Designing a minibinder against SecB

A tyrosine on one of the target's helices is the landmark of this site, which also takes in a long, neighboring β-strand. The target is the preprotein translocase subunit SecB from Bacillota, and the binder has 81 residues. All structures here are computed rather than measured, so every effect on binding is a prediction.

Target sequence: MVELRGFKVNSLEVENRAVPGTELKLQNQVKYNVNYMDGEKKCIGLLELRVLDADHQPFNVKIDAVAEFSYGEADEKPEIHTASFDQLFPFIREIIHNVTGYTGMPGLLIPIIKLNKDTVKVGGPSGENSPLN

Starting binder: QKKITKKYYFKITLTYKAKAEKDDDGDWYWDYKFTAKIELWIEKYEDGSKKIKVSLEVINVSEEGFKKVLEAIRAILKSVQ

The predicted pose of the binder on its target:
């Protein structure tokens, strides 16, 4: 069973200098990679999330986070990848929501993102996987 | 282009016992400590707009402990609003 042990937000940056009342066309970009320490049955998830305006208004949210997970012998890498994201993402989503609410905008609640395990690539220490939208 | 008029920096460490549990002998104990380290950088610009940067580390994550982290972040942000 995959268990979240702890996580670190290396940085969350929120900028909103758009003119009040401006319509924003927000686009989400998610990158999530997992590095495995098989001898210890632990892994490190690396999340990069960006929310940008398609019209390049001075609005953006950027968060970089790392998380540590434990897993069991029966757990397979594609399922570890998606399950670890599913455990981490709600915390990230709440942090963004609470911080963005203090930049002169309503708090931004990013829609739930589900990674597709069929598209997960199990890489070495620096493997990178991005969900398809 | 816009000039920064104020800068704030906050660093907070929170440590909690996350939950009470019973051991094998039936006695209550605290199962684990929750620890969070929170850093915030806040820049205000001359037009009244803001830029916020947050760094956060959570050890022995729990739902109750994380609620306390969010409360702390909101209190800080509200204090400089």
């Amino acid at each position: 069973m995959v268990e979240l042990r702890g996580f670190k937000v290396n940085s969350l940056e929120v900028e909103n200098r758009a003119v009040p009342g401006t319509e924003l066309k927000l686009q989400n970009q998610v990158k999530y990679n997992v590095n495995y320490m098989d001898g210890e049955k632990k892994c490190i998830g690396l999340l990069e999330l960006r929310v940008l305006d398609a019209d390049h208004q001075p609005f953006n949210v950027k968060i970089d986070a790392v998380a540590e997970f434990s897993y069991g012998e029966a757990d397979e890498k594609p399922e570890i990848h998606t399950a670890s994201f599913d455990q981490l993402f709600p915390f990230i989503r709440e942090i963004i929501h609470n911080v963005t609410g203090y930049t002169g905008m309503p708090g931004l609640l990013i829609p739930i993102i589900k990674l597709n395990k069929d598209t997960v690539k199990v890489g070495g220490p620096s493997g990178e996987n991005s969900p398809l939208n | 282009q816009k000039k920064i008029t104020k800068k704030y920096y906050f660093k907070i460490t929170l440590t909690y016992k996350a939950k009470a549990e019973k051991d094998d002998d039936g006695d209550w104990y605290w199962d684990y400590k929750f620890t969070a380290k929170i850093e915030l950088w806040i820049e205000k610009y001359e037009d009244g707009s803001k830029k916020i940067k947050v760094s956060l580390e959570v050890i022995n994550v729990s739902e109750e402990g994380f609620k306390k982290v969010l409360e702390a972040i909101r209190a800080i942000l509200k204090s400089v609003q």

The binder's third strand pairs with the target strand, forming backbone hydrogen bonds to target V14, L12, V9 and F7, and the following loop continues the pairing at target R5. The binder's helix lies against the target helix running from F91 to that tyrosine, Y102. Each mutant is made from, and compared with, the best design so far, called the parent sequence.

1. What does R74K do in the binder's helix? It underperforms in silico. Arginine hydrogen-bonds to target N98 and rests against N98 and Y102, whereas the lysine mutant cannot be placed on the target with confidence. Both residues are positive, so arginine's reach and flat, hydrogen-bonding tip may be what matters.

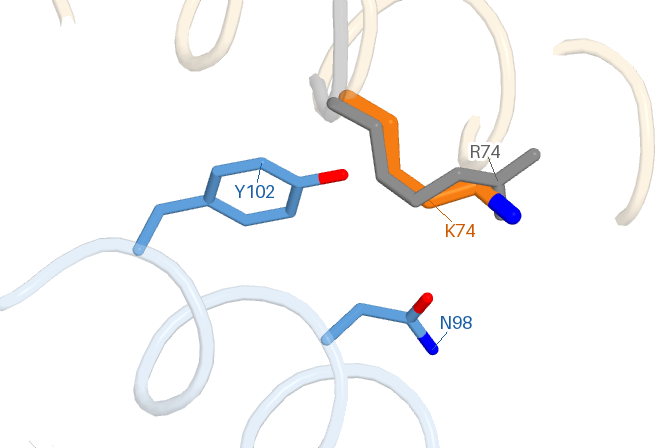
R74K beside target N98 and Y102, with the old side chain gray, the new one orange and target residues blue. The close-ups each come from a single predicted structure, whose polar contacts are dashed; the text goes by what most predictions agree on, which may be fewer bonds.

2. How does V61N fare, in the loop after the binder's third strand? The calculation favors it, and it enters the parent sequence. Asparagine keeps the backbone hydrogen bond to target R5 and the contacts with F7 and F91, but gives up valine's contact with L4. These changes do not explain the gain, though asparagine may suit the loop's backbone shape better.

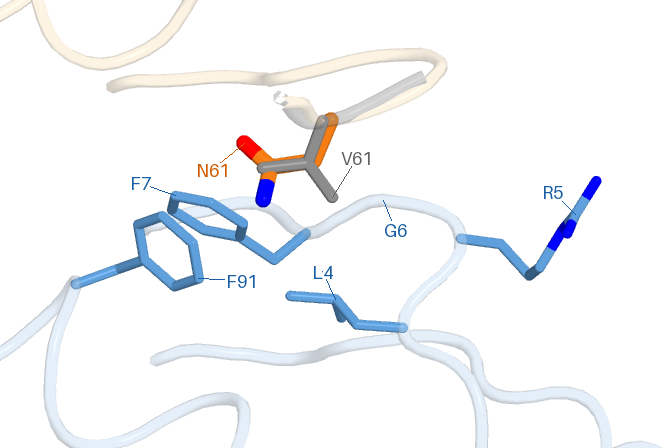
V61N with target L4, R5, G6, F7 and F91.

3. What follows from E57Q in the binder's third strand? The prediction is essentially unchanged, and the edit is not kept. Glutamine lies against target K8 just as glutamate does, suggesting that the negative charge contributes little.

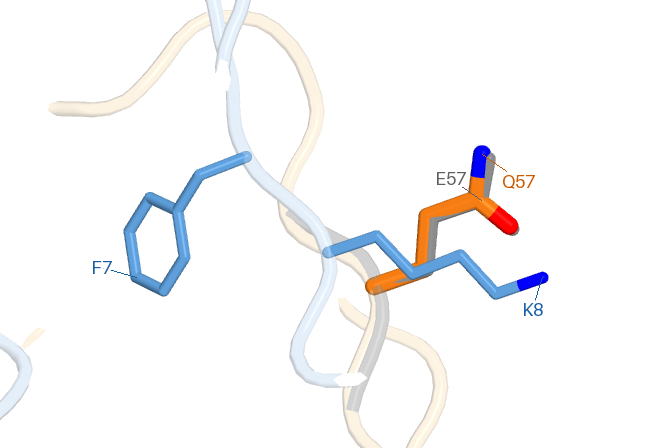
E57Q with target F7 and K8.

4. What about S49G, at the start of that strand? It is expected to help and is carried forward. Serine rests on target R17, while glycine only grazes N16 and R17. Nearby, binder K50 gains a backbone hydrogen bond with target N16, and binder Y45 and I52 settle against target R17 and T103, respectively. Glycine's flexibility may let the strand pairing extend further.

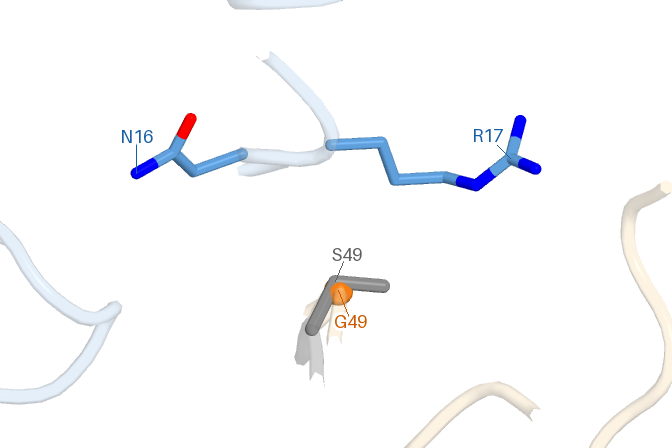
S49G with target N16 and R17.

5. How does the binder's helix respond to L77I? This mutant underperforms badly in silico, so leucine stays. Leucine reaches target V99 and Y102, but isoleucine reaches only Y102. Binder V54 also loses target V99, binder L56 loses target F7, and the backbone bond from binder N60 to target R5 disappears. Leucine's shape probably fills this spot in a way that a side chain branching next to the backbone cannot.

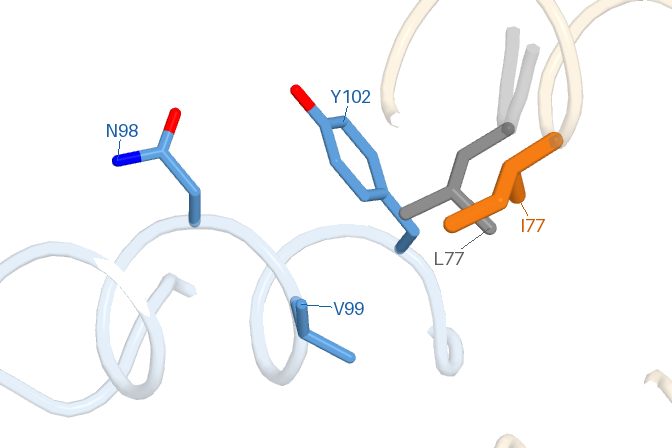
L77I with target N98, V99 and Y102.

6. What happens when K50T and S55A are made together in the third strand? The pair outperforms in silico, and both edits join the parent sequence. Threonine retains the backbone bond to target N16 and adds contact with T103. Alanine, like serine, only brushes target V9 and N10. Binder K51 now meets target E15, and binder K2 no longer sits close to the like-charged target R17. Neither edit can be credited alone.

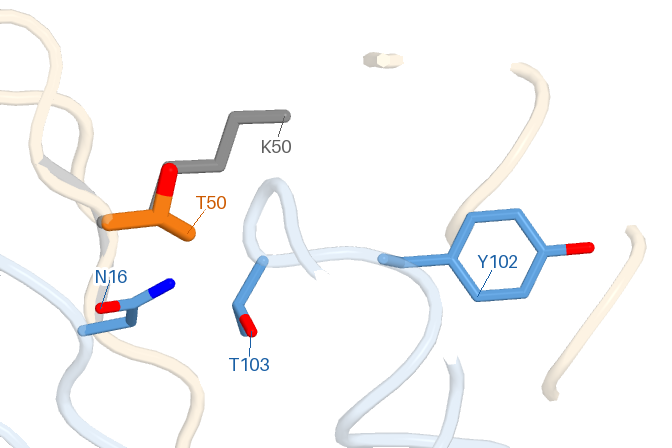
K50T with target N16, Y102 and T103.

7. What is the effect of F66T in the binder's helix? It is favored by the calculation and adopted. Phenylalanine touches target F7, F91, E94 and I95, while threonine keeps only F7 and F91. Binder L56 and L70 now reach target F91, and binder N61 shifts from target F7 and F91 to L4, although binder V54 loses target V99. The smaller side chain may leave its neighbors room to settle around F91.

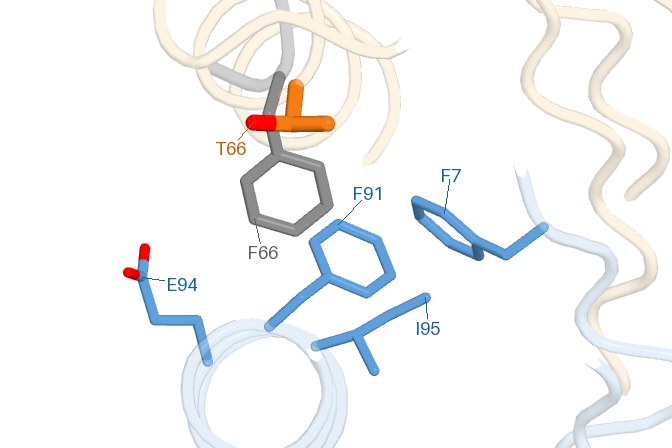
F66T with target F7, F91, E94 and I95.

8. How does V54L fare in the middle of the third strand? It is expected to hurt and is dropped. Leucine preserves valine's backbone bond and side-chain contact with target L12. However, binder T66 loses target F7 and binder I73 loses target I95, so the extra bulk may nudge the binder's helix out of place.

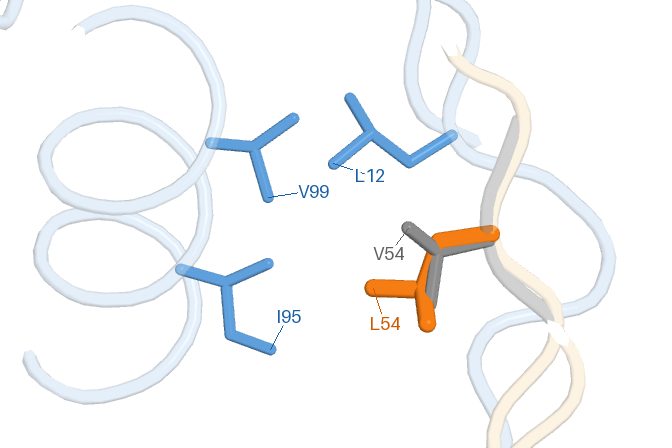
V54L with target L12, I95 and V99.

9. What does E57D do in the same strand? The calculation strongly disfavors it. Aspartate still touches target K8, while target F7 trades its contact with binder T66 for one with N61. Since glutamine is tolerated here, the likely problem is aspartate's shorter reach or its poorer fit to a β-strand.

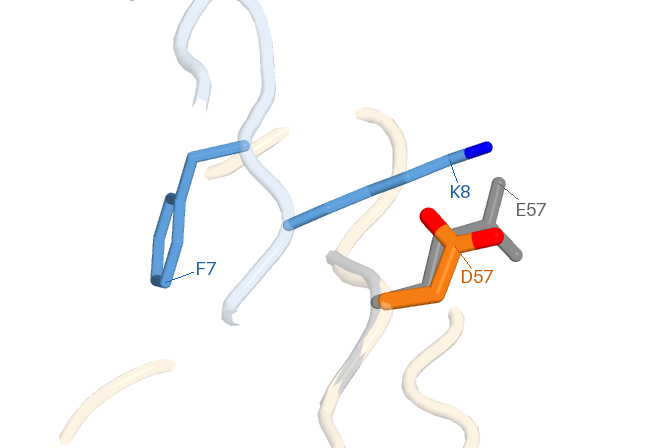
E57D with target F7 and K8.

10. What comes of V58I, one position along? The mutant underperforms in silico. Isoleucine, like valine, bonds to the backbone of target F7 and touches its side chain, but binder L56 loses its own contact with F7. The added carbon may crowd the space around that ring.

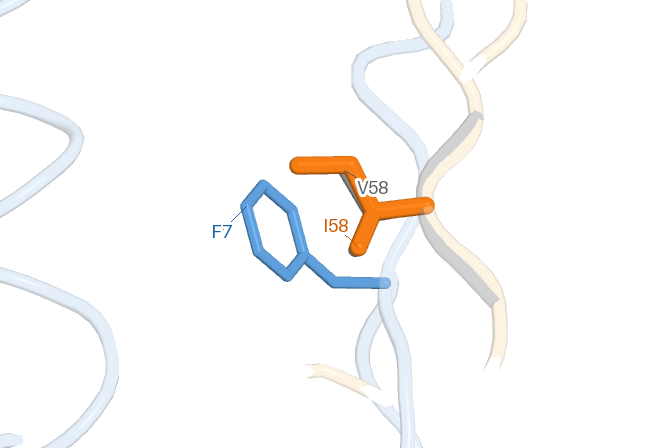
V58I with target F7.

11. How does N61V fare in the binder's loop, now that position 66 is threonine? It is expected to hurt considerably. Valine keeps the backbone bond to target R5 and spreads across L4, R5, G6, F7 and F91, where asparagine's side chain meets only L4. Yet binder T66 loses target F7 and binder I73 loses target I95. Asparagine comes out ahead with either residue at 66, which again suggests that loop shape matters more than extra contact.

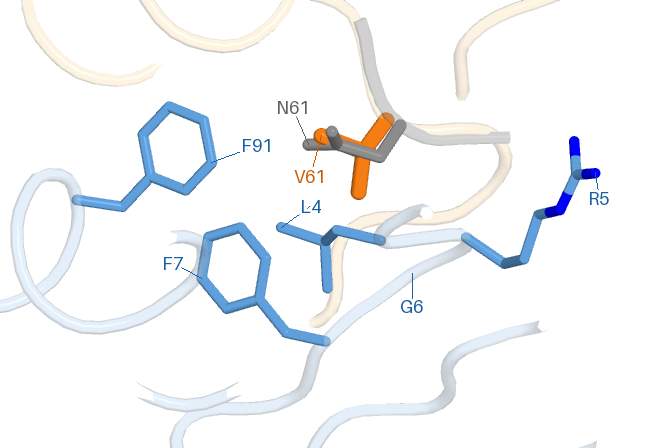
N61V with target L4, R5, G6, F7 and F91.

12. What do L77S and K78V do together in the binder's helix? They are heavily disfavored by the calculation. Serine keeps target Y102 but loses V99, and valine, unlike the lysine lying against Y102, makes no lasting target contact. Binder L40 and I42 move onto that tyrosine, while binder L70 and I73 lose target I95 and binder T66 loses target F7. The loss of V99 echoes L77I, but the blame cannot be divided between these edits.

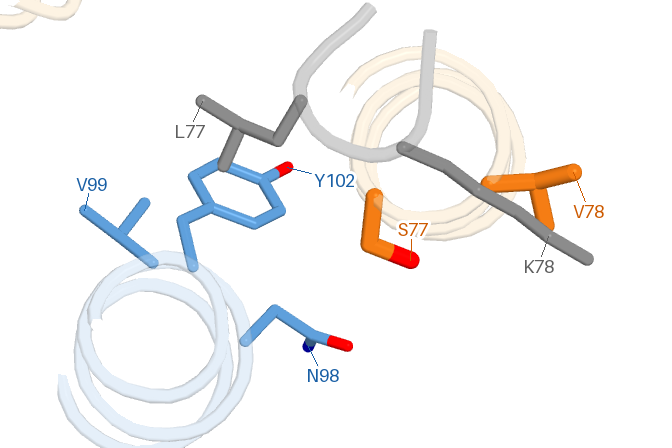
L77S and K78V with target N98, V99 and Y102.

13. What about I73E, also in the helix? This mutant falls far short of the parent sequence in silico. Isoleucine sits against target I95, and with glutamate no reliable binding arrangement emerges. Burying a charge against this nonpolar surface would probably be costly.

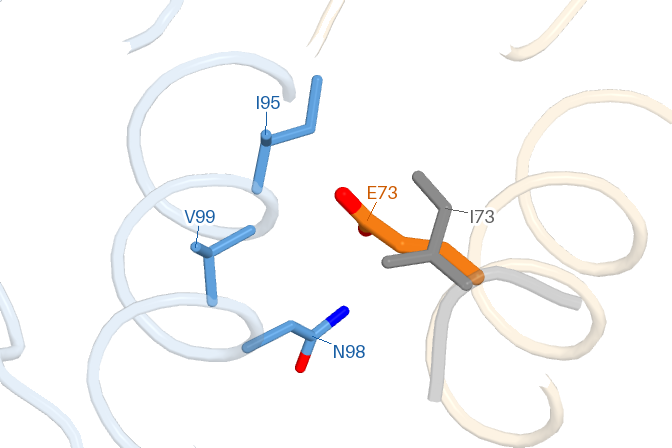
I73E with target I95, N98 and V99.

14. What happens when the loop edit N61V is paired with K78E in the helix? The combination is expected to hurt a great deal. Glutamate stays against target Y102 and adds a hydrogen bond to it. Valine again spreads over the target's L4 to F7 stretch and F91, and again binder T66 and I73 lose target F7 and I95, respectively. N61V alone also causes a large drop, so K78E fails to rescue it, and its own effect remains unclear.

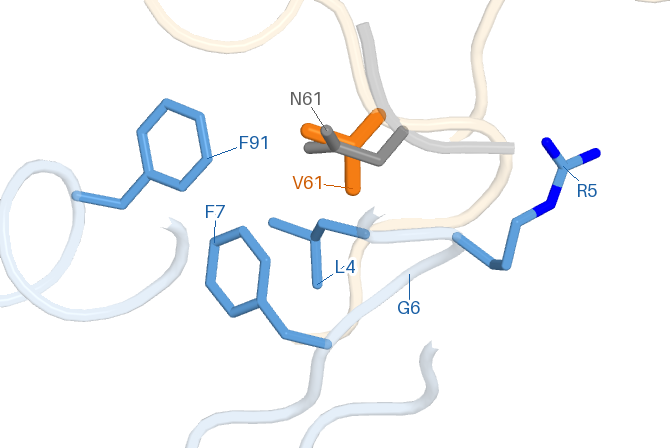
N61V with target L4, R5, G6, F7 and F91.

15. How does the third strand respond to V54A? The mutant underperforms by a wide margin in silico. Alanine still bonds to and touches target L12, but contacts lapse between binder I52 and target Y102, binder L56 and target F91, and binder N61 and target L4. With leucine also disfavored, valine seems to offer the right size, along with a shape well suited to strands.

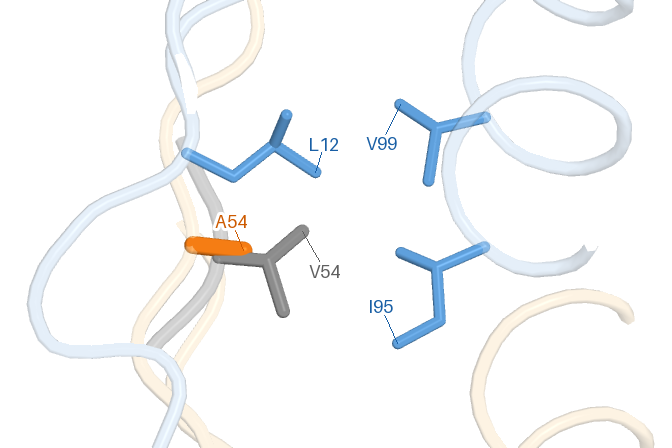
V54A with target L12, I95 and V99.

16. What does Y45E do in the binder's second strand? It is strongly disfavored by the calculation. Tyrosine makes only glancing contact with target R17, whereas glutamate forms a salt bridge with it. Binder V69 gains target F91 and binder T66 loses target F7. These contacts do not readily explain the drop, though tyrosine may support the binder's own fold.

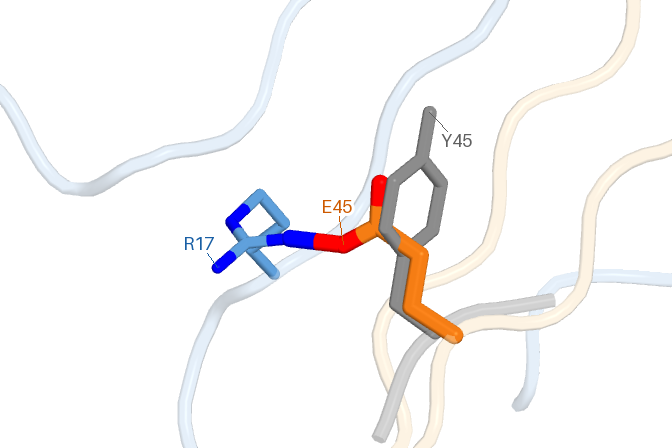
Y45E with target R17.

17. What follows from T50I in the third strand? The edit is expected to hurt, so threonine remains. Both residues bond to the backbone of target N16 and touch T103, and the mutant adds contact between binder N61 and target F7. The contacts offer no clear cause, but a small polar side chain may suit this edge of the interface better.

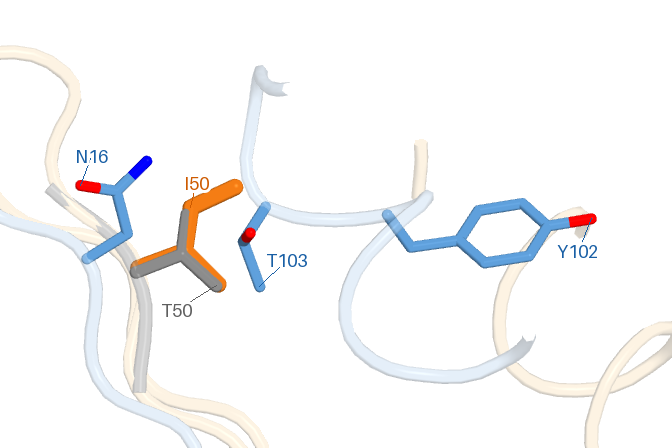
T50I with target N16, Y102 and T103.

18. How does K2A fare, near the binder's N-terminus? The calculation finds little difference, and the parent sequence stands. In this comparison, lysine forms a salt bridge with target E15 but also lies against the positive R17, while alanine merely skims R17. Removing an attraction and a repulsion together may roughly cancel out.

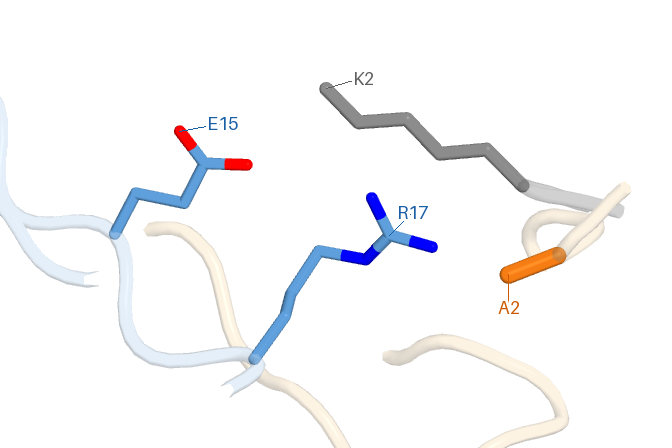
K2A with target E15 and R17.

19. What is the effect of V54H in the third strand? It underperforms severely in silico. Valine pairs with and leans on target L12, but the histidine mutant yields no trustworthy model of the complex. A bulky, polar ring probably fits poorly at a position where both leucine and alanine fall short of valine.

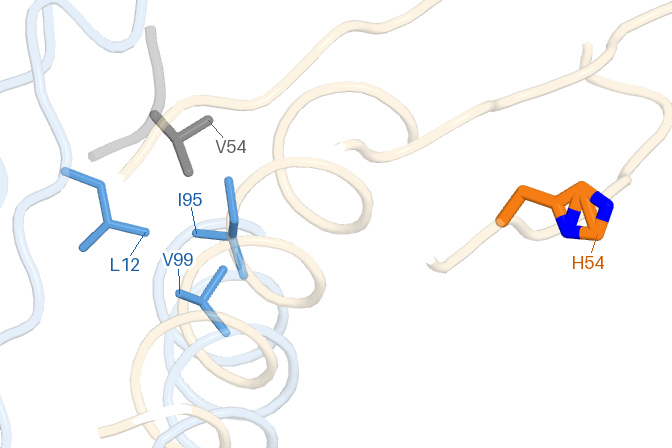
V54H, laid onto the earlier design's pose, with target L12, I95 and V99.

The best design overall is mutant 7, which carries S49G, K50T, S55A, V61N and F66T. It far outperforms the starting binder in silico, and its interface is predicted with confidence.

Final binder: QKKITKKYYFKITLTYKAKAEKDDDGDWYWDYKFTAKIELWIEKYEDGGTKIKVALEVINNSEEGTKKVLEAIRAILKSVQ

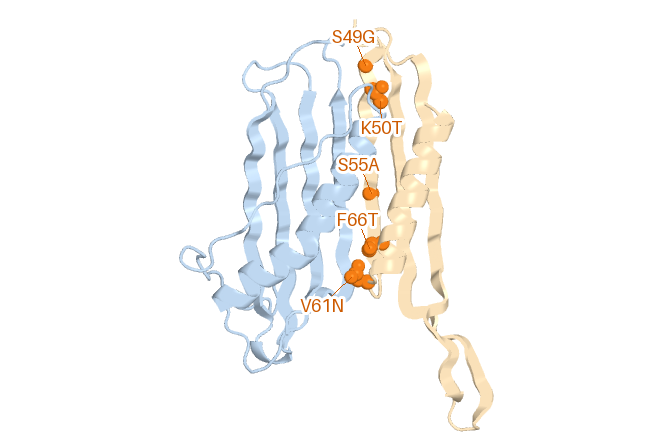
The final complex, with the target pale blue, the binder pale orange and side chains that differ from the start as orange spheres.

The predictions favor a binder that pairs with the target strand from R5 to N16, through the backbone of binder positions 50, 52, 54, 56, 58, 60 and 61. Along that strand, nonpolar side chains need a close fit: valine at 54 and 58, alongside I52 and L56. Position 57 accepts glutamate or glutamine against target K8, but not aspartate. Glycine at 49 and asparagine at 61 are preferred at the ends, and threonine does better than isoleucine at 50.

On the binder's helix, the predictions favor threonine over phenylalanine at 66 near target F7 and F91, with L70 nearby. They also favor isoleucine at 73 against target I95, arginine at 74 for target N98, and leucine at 77 spanning target V99 and Y102.

The changes to avoid are a charge at 73, a larger or smaller residue at 54, extra bulk at 58, valine at 61 and glutamate in place of Y45. Added contacts or a new salt bridge do not by themselves improve predicted binding, and several disfavored mutants gain them while loosening the helix's modeled hold on target F7 or I95.